# Mutating a minibinder against a DUF402 protein

The starting design is an 84-residue minibinder against a DUF402 domain-containing protein from Eubacteriales. All structures and binding outcomes here are computed, not measured.

Target sequence: MDYTFIRKRFIPEEEVDISGDEVLYDDGALIVTRWLPIRARNDIGWGFSYIWILGHYKISAVFDRTGKFKYWYCDVIKTEYEKDKNKYVFTDLLIDVVIEPDGTCRVLDEDELQEAFLRGFISAEDVKIAQETRDTLLRIFRKQEPAPASPGAPLPGEILPPAGFTKLA

Starting design: MLDRIAEALIALVRRLFGGPRAARIVKAIEDGTLSSKSFKSRYLDNPDNLAELLGRPTPAGIRAREGRYRERARFDPYSLVDPN

Co-folded model of the target and the binder:
């Protein structure tokens, strides 16, 4: 049975069916997918996502249309599984971390996290999870030695997260 | 231990918001979930953000919000927002 994958976001409010994402690996703790953007666009060609089901984060290697690596896009999520429908719902907790090829880290959306809490979309516990997970992502990426300038366009089947993440499961 | 800024904000929050919403915000300020400095700078010192939080978004506030949504959409492959 193929999965149903849904991505939810509160701000802006979105619910997106991403079931077209191709599962490349699944051991119950880590799911790896290959995907195209949900809509046609000139700036993103495809990518690979690493989803730690119990770790509250998803890390995506994003490539442009020519196969050149653009950045890691990391988001903090809550994951729900509906066994009857074989359905994962990934709810974005509104913090994103972008890591560029030169190692520069940017954190997006602390404003939206606060707004989501104030509007009652997320709990105080969710805020804490999002902030702690952001700090974990930053710690892992900042501790990396400069690898070759990017993972490169992965060879078929070579999809490698940063080493620090393999220790969290 | 709350500081004087947090105490003043709690009093103001109770005046601006009703019932359960005020209680939620007050509790979050008291237990440190919500930074009192951040809340003040983002909402009380920003009339457009405050107006939106109170359910009365202004045209300028809507434009600023839409700009933030487009910036995120530049990175998020699943966004329904057009980044251009």
């Amino acid at each position: 049975m193929d999965y149903t994958f849904i991505r939810k976001r509160f701000i802006p409010e979105e619910e997106v069916d991403i079931s077209g994402d191709e599962v490349l690996y699944d051991d119950g703790a880590l799911i790896v997918t290959r995907w195209l953007p949900i809509r046609a666009r000139n700036d993103i060609g495809w990518g690979f996502s690493y989803i730690w089901i119990l770790g509250h984060y998803k890390i995506s290697a994003v490539f442009d249309r020519t196969g050149k690596f653009k950045y890691w896009y990391c988001d903090v999520i809550k994951t729900e599984y509906e066994k009857d429908k074989n359905k994962y719902v990934f709810t974005d907790l509104l913090i994103d971390v972008v890591i560029e090829p030169d190692g520069t880290c940017r954190v997006l959306d602390e404003d939206e996290l606060q707004e989501a809490f104030l509007r009652g979309f997320i709990s105080a516990e969710d805020v804490k999870i999002a902030q702690e997970t952001r700090d974990t992502l930053l710690r892992i990426f900042r501790k990396q030695e400069p690898a070759p300038a990017s993972p490169g366009a992965p060879l078929p089947g070579e999809i490698l997260p940063p080493a620090g993440f393999t220790k969290l499961a | 231990m709350l500081d004087r800024i947090a105490e003043a904000l709690i009093a103001l929050v109770r005046r601006l918001f009703g019932g359960p919403r005020a209680a939620r915000i007050v509790k979050a300020i008291e237990d440190g979930t919500l930074s009192s400095k951040s809340f003040k700078s983002r909402y009380l010192d920003n009339p457009d953000n405050l107006a939106e939080l109170l359910g009365r978004p202004t045209p300028a506030g809507i434009r600023a919000r839409e700009g933030r949504y487009r910036e995120r959409a530049r990175f998020d492959p699943y966004s329904l927002v057009d980044p251009n």

The binder's middle helices gather around target F117 and L118, while its fifth helix and tail lie across the target's strands, near Y71 and Y73. Below, residues belong to the binder unless marked as the target's. The starting design is the first lead.

## R to V at position 21, Y to F at 43, A to S at 73

Q: R21 grazes target L118 and R119, Y43 rests on target L118, and A73's backbone hydrogen-bonds to target R41. Would this candidate bind more weakly than the current lead, or more strongly?

A: More weakly, by prediction. V21 makes no lasting contact, F43 adds target Q114, and S73 keeps the backbone bond. These contacts leave the decline unexplained.

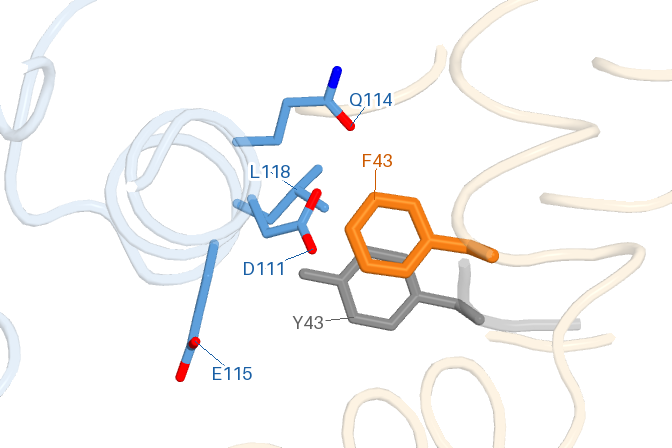
Y to F at position 43 near target Q114 and L118, with old side chains gray, new ones orange and target residues blue. Only one of the repeated predictions is pictured each time, with dashes for its possible hydrogen bonds; some don't hold up in repeat predictions, and the text doesn't count them.

## T to K at position 33, L to W at 34, S to R at 35, L to R at 53

Q: T33 touches target A124 and V127, L34 and (faintly) S35 meet target Q114, and L53 contacts target L118. Do these mutations impair predicted binding?

A: Yes, severely. The binder cannot be placed reliably. Added bulk and charge may suit this largely nonpolar patch poorly.

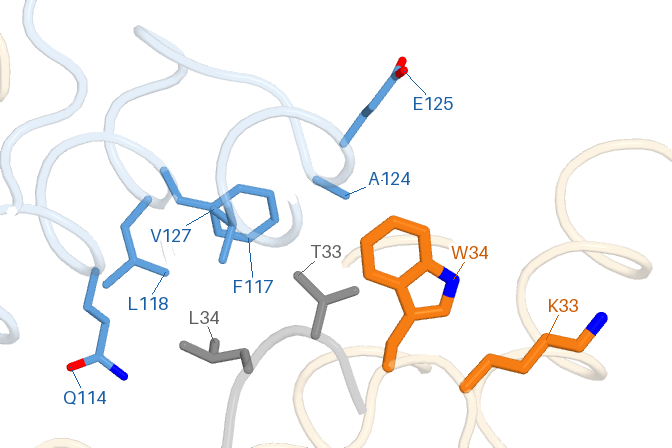
W replacing L34 and K replacing T33, overlaid on the earlier pose near target Q114 and V127.

## R to T at position 24, F to N at 39, P to L at 77, S to N at 79

Q: R24 hydrogen-bonds to the backbone of target F117 and I122. F39 touches target L118, P77 lies against target W35 and Y73, and S79 bonds to target E14. Should this candidate keep, gain or lose binding?

A: It likely loses a great deal, and no dependable pose emerges. Losing F39's ring or P77's rigidity could be responsible.

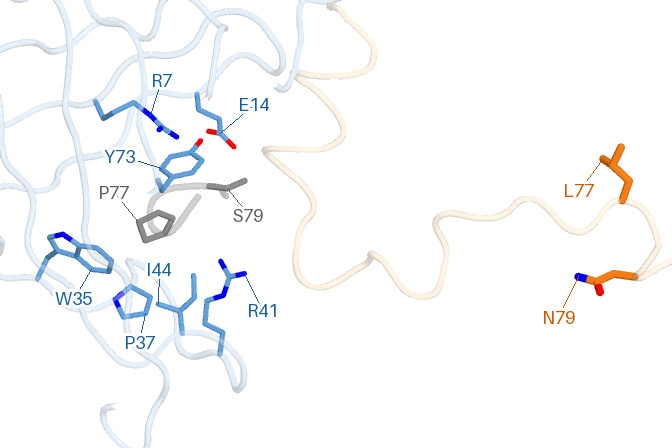
L replacing P77 and N replacing S79, overlaid on the earlier pose near target W35, Y73 and E14.

## F to T at position 39, Y to N at 43, D to L at 76, D to Q at 82

Q: F39 and Y43 cover target L118, D76 forms a salt bridge with target R7, and D82 brushes target R39. True or false: these mutations favor predicted binding.

A: False; they strongly disfavor it, leaving the pose uncertain. Stripping away aromatic cover and a charge pair plausibly weakens both ends of the interface.

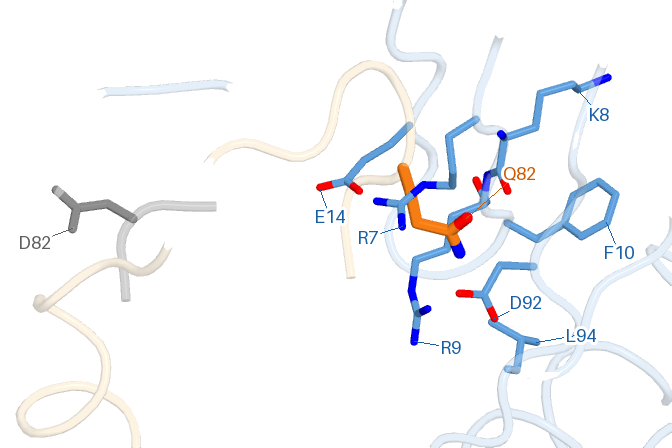
Q replacing D82, overlaid on the earlier pose near target R7, R9 and E14.

## E to R at position 7, R to A at 24, Y to D at 69

Q: E7 has no lasting target contact, R24 bonds to the backbone of target F117 and I122, and Y69 touches target I11 and P12. Would these mutations be expected to raise or lower binding?

A: Raise it, most likely, and this candidate becomes the lead. R7 stays off the target, A24 only skims target F117, and D69 retains target P12. The mutated sites lose contacts, so the benefit may be indirect: R65 now pairs with target E115.

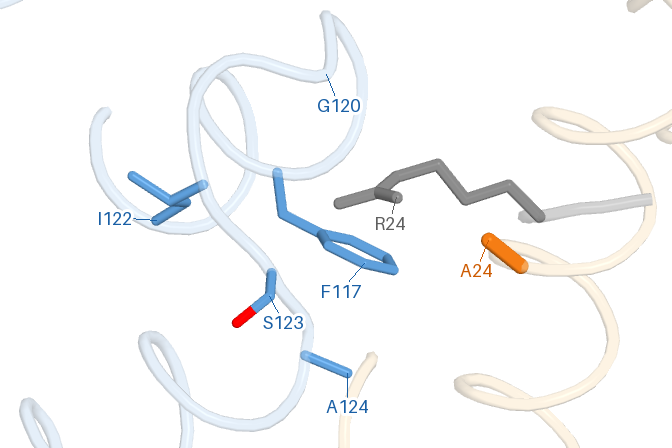
R to A at position 24, beside target F117 and I122.

## D to F at position 69, R to S at 72, F to N at 75, P to V at 77

Q: D69 touches target P12, and R72 pairs with target D96, D109 and E112. F75 nestles among target Y71, Y73, V98 and L108, with P77 against target W35. How would these mutations change engagement?

A: They sharply weaken predicted engagement, with no trustworthy pose. Small polar side chains probably cannot replace R72's charge or F75's ring.

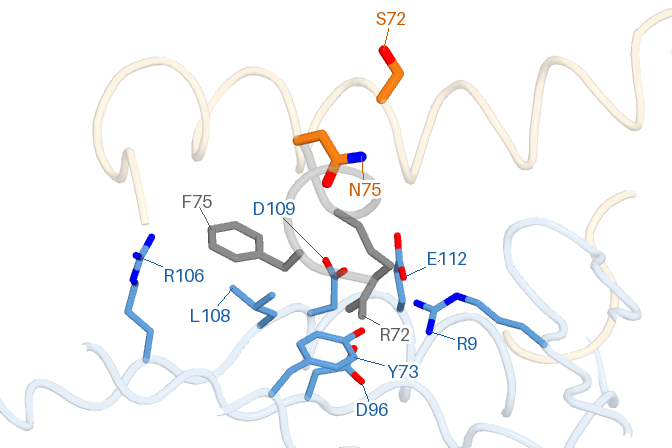
N replacing F75 and S replacing R72, overlaid on the earlier pose near target Y73, L108 and D109.

## A to V at position 24, D to E at 69, D to N at 82

Q: A24 skims target F117, D69 touches target P12, and D82 now pairs with target R39. Is binding weaker or stronger than the current lead's?

A: Weaker, most likely. E69 keeps its contact, but V24 and N82 hold none. Neutralizing D82 removes its salt bridge, and R72 loses its own with target E112; either may contribute.

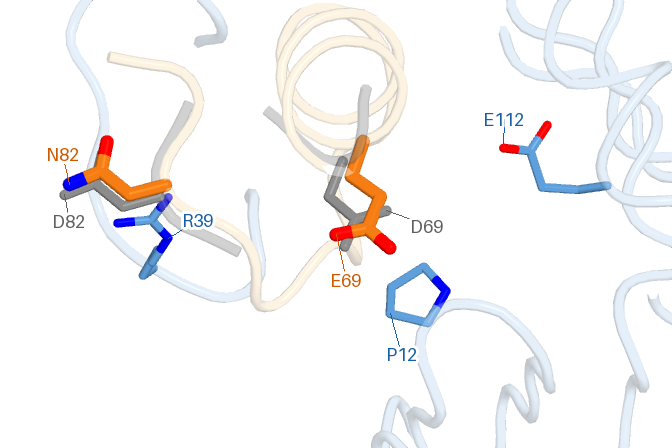
E replacing D69 and N replacing D82, near target P12 and R39.

## S to Y at position 35, S to F at 38, F to Y at 75, N to Q at 84

Q: S35 brushes target Q114, S38 hydrogen-bonds to it, F75 occupies the hydrophobic patch by target Y73, and N84 is free. Is predicted binding impaired?

A: Yes. Y75 adds a hydrogen bond to target R106, while Y35 and Q84 hold nothing. F38 trades target Q114 for a backbone bond to target Q131, and A28 and T33 lose contacts, suggesting that bulk disturbs this region.

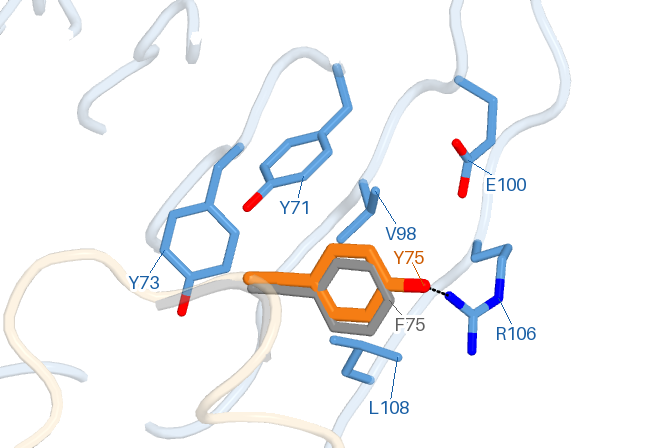
F to Y at position 75, among target Y71, Y73 and R106.

## L to V at position 9, L to I at 12, P to E at 20, E to D at 52

Q: L9, L12 and P20 make no lasting target contact, and E52 sits near the like-charged target E115. Is this candidate expected to keep, gain or lose binding?

A: Likely to gain, and it becomes the lead. D52 remains near target E115 but adds a salt bridge and backbone bond to target R119, and R21 bonds to target F117's backbone. The shorter acid may fit better, though the other mutations, still off the target, could help through the fold.

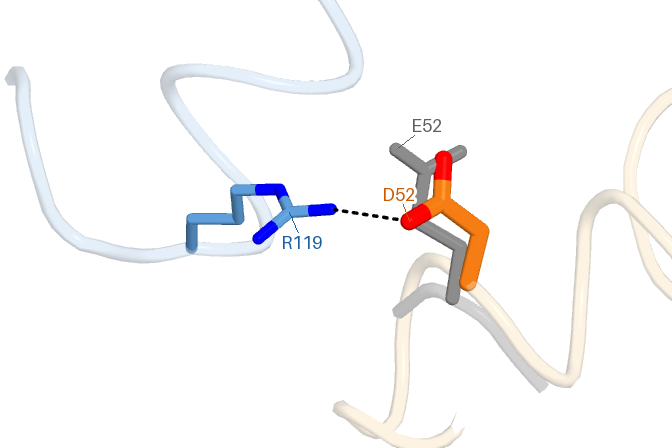
E to D at position 52, beside target R119.

## R to E at position 21, I to L at 25, F to Y at 75

Q: R21 bonds to target F117's backbone, I25 touches target L118, and F75 lies against target Y71 and Y73. True or false: these mutations favor predicted binding.

A: False; they disfavor it. L25 keeps its contact and Y75 again reaches target R106, but E21 cannot donate arginine's hydrogen bond, a possible cause.

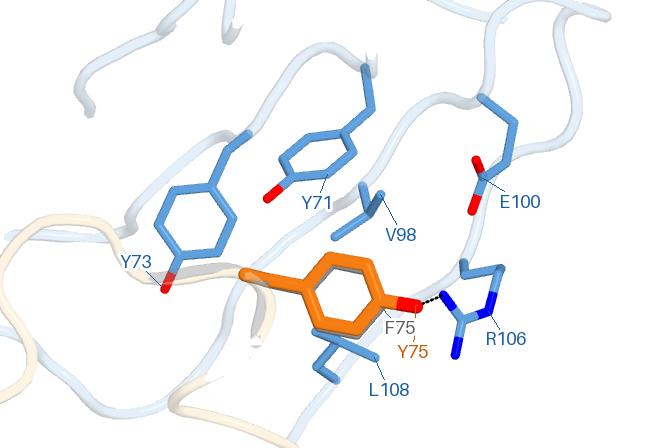
F to Y at position 75, near target Y73, V98 and R106.

## R to K at position 42, R to V at 72, D to Y at 76

Q: R42 pairs with target D111, R72 lies against target R9 and D109, and D76 pairs with target R7. Would these mutations raise or lower expected binding?

A: Lower it greatly, and the pose shifts. K42 only grazes target D111, V72 disengages, and Y76 just brushes target Y71. The lost charge pairs probably helped position the binder.

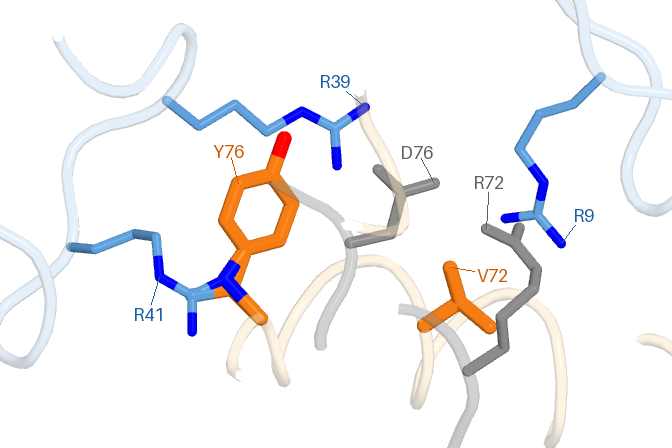
Y replacing D76 and V replacing R72 near target R9 and R41, with the old binder overlaid on the new pose.

## T to W at position 33, Y to W at 43, S to K at 79, L to D at 80

Q: T33 touches target V127, Y43 meets target L118, and S79 skims target E14. L80 rests on target E14 and V16, its backbone bonding to target E14 and R39. How would engagement change?

A: It is predicted to weaken greatly, although W33 reaches target A124, W43 bonds to target Q114, and K79 pairs with target E14. D80 loses leucine's packing and backbone bonds, perhaps repelled by target E14.

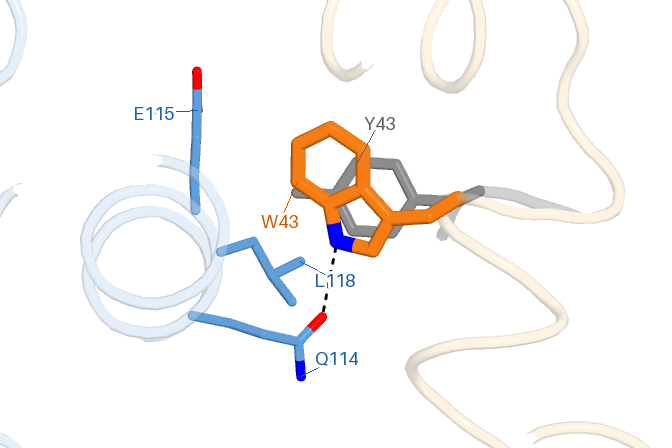
Y to W at position 43, beside target Q114, E115 and L118.

## R to L at position 21, I to V at 25, L to N at 80

Q: R21 bonds to target F117, I25 touches target L118, and L80 covers target E14 and V16. Would binding be weaker or stronger?

A: Much weaker, by prediction. L21 loses its bond, while V25 adds target F117. N80 still bonds to target E14 and R39 but leaves target V16, as D80 did, suggesting that nonpolar contact matters here.

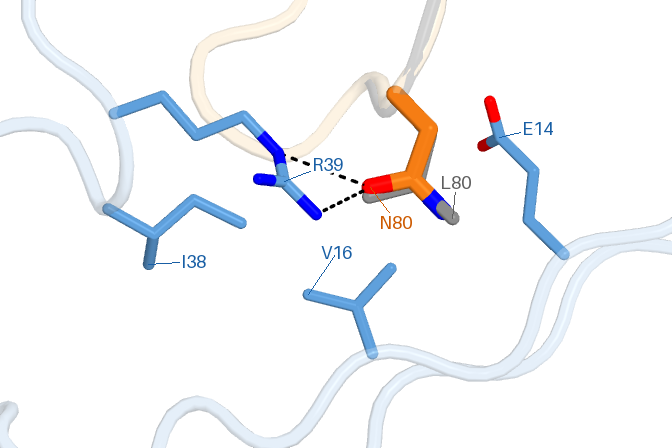
L to N at position 80, near target E14, V16 and R39.

## R to N at position 65, A to G at 73, F to K at 75, V to W at 81

Q: R65 pairs with target E115, A73's backbone bonds to target R41, F75 fills its hydrophobic patch, and V81 skims target P12 and E14. Is predicted binding impaired?

A: Yes, heavily, and no reliable pose is found. Lysine would bring charge into a greasy site, and glycine may loosen the helix.

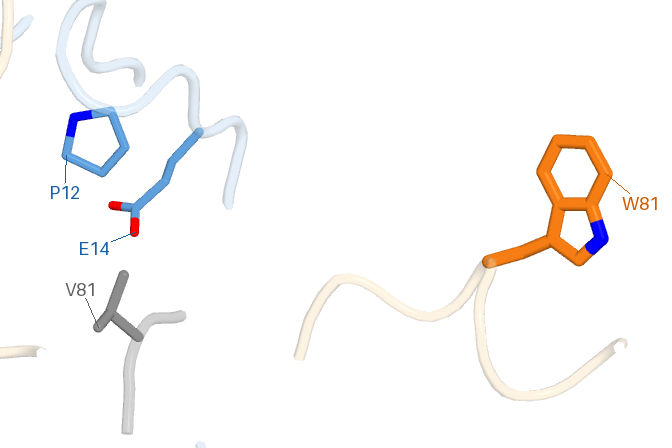
W replacing V81, overlaid on the earlier pose near target P12 and E14.

## R to Q at position 21, A to L at 24, R to L at 65, R to H at 68

Q: R21 bonds to target F117 and A24 skims it, while R65 and R68 pair with target E115 and E112. Should binding be kept, gained or lost?

A: Some is likely lost. L24 sits more fully against target F117, but Q21, L65 and H68 all disengage. The extra packing apparently cannot offset the missing arginines.

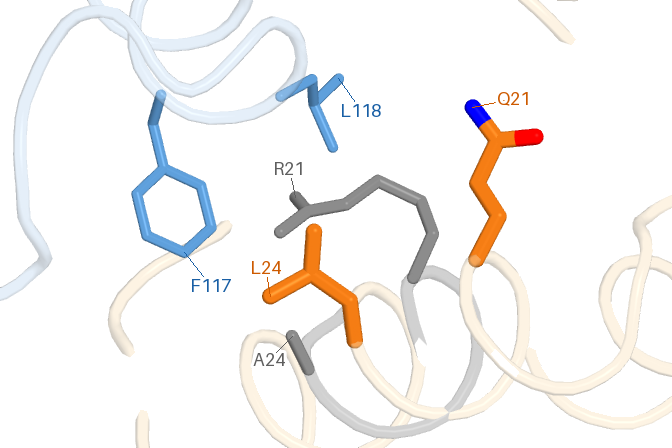
Q replacing R21 and L replacing A24 near target F117 and L118, with the old binder overlaid on the new pose.

## T to V at position 33, R to W at 65, F to I at 75, Y to Q at 78

Q: T33 touches target V127, R65 pairs with target E115, and F75 meets target Y71 and Y73. Y78 lies against target R7, I18 and I38 and hydrogen-bonds to target D21. True or false: these mutations favor predicted binding.

A: False; they strongly disfavor it, and the placement is unreliable. Removing the rings at 75 and 78 may undo the tail's grip.

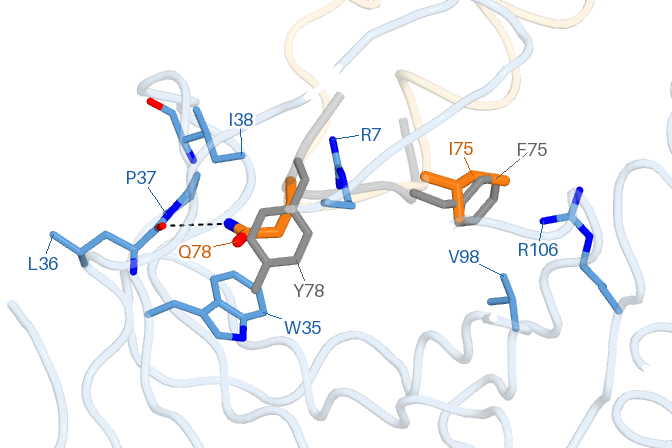
Q replacing Y78 and I replacing F75, near target R7, I38 and V98.

## I to V at position 25, F to A at 39, Y to L at 43, R to W at 68

Q: I25, F39 and Y43 surround target L118, and R68 pairs with target E112. Would these mutations raise or lower expected binding?

A: Lower it greatly. V25 turns to target F117, A39 and L43 to target Q114, and W68 disengages. Although F17 reaches target L118, L53 leaves it, so the smaller side chains seem to dismantle that cluster.

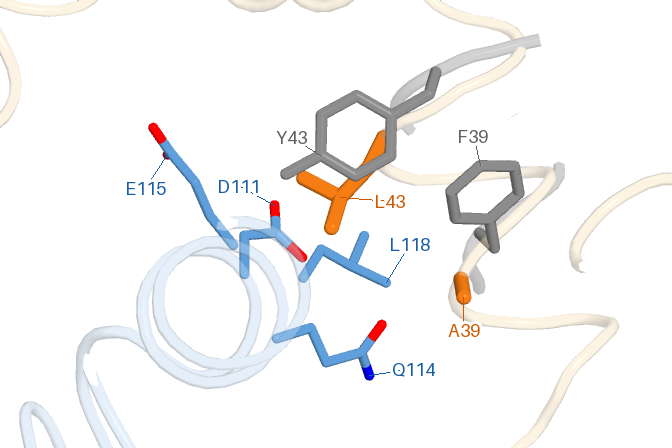
L replacing Y43 and A replacing F39, near target Q114, E115 and L118.

## What the predictions favor

The best design carries R7, V9, I12, E20, A24, D52 and D69. Its interface is modelled with confidence, and its predicted binding is far better than the start's.

Final design: MLDRIARAVIAIVRRLFGGERAAAIVKAIEDGTLSSKSFKSRYLDNPDNLADLLGRPTPAGIRAREGRDRERARFDPYSLVDPN

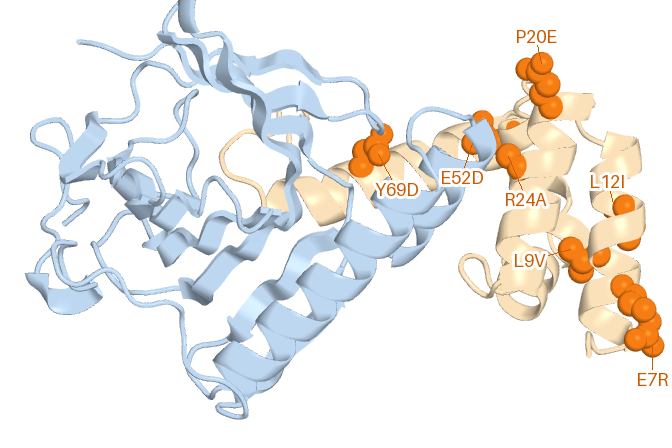
The final complex, with the target pale blue, the binder pale orange and mutated side chains as orange spheres.

Because mutations came in groups, each position's role is an inference. The predictions favor nonpolar I25, F39, Y43 and L53 around target L118. Along the strands, they favor phenylalanine at 75, proline at 77, tyrosine at 78 and leucine at 80. Around these patches, they favor arginines at 42, 65, 68 and 72 facing target acids, R21 reaching the target's backbone, and aspartates at 52 and 76 facing target R119 and R7.

They disfavor shrinking the aromatic anchors, placing polar side chains at 75 or 80, crowding positions 33 to 38, and giving up the salt bridges.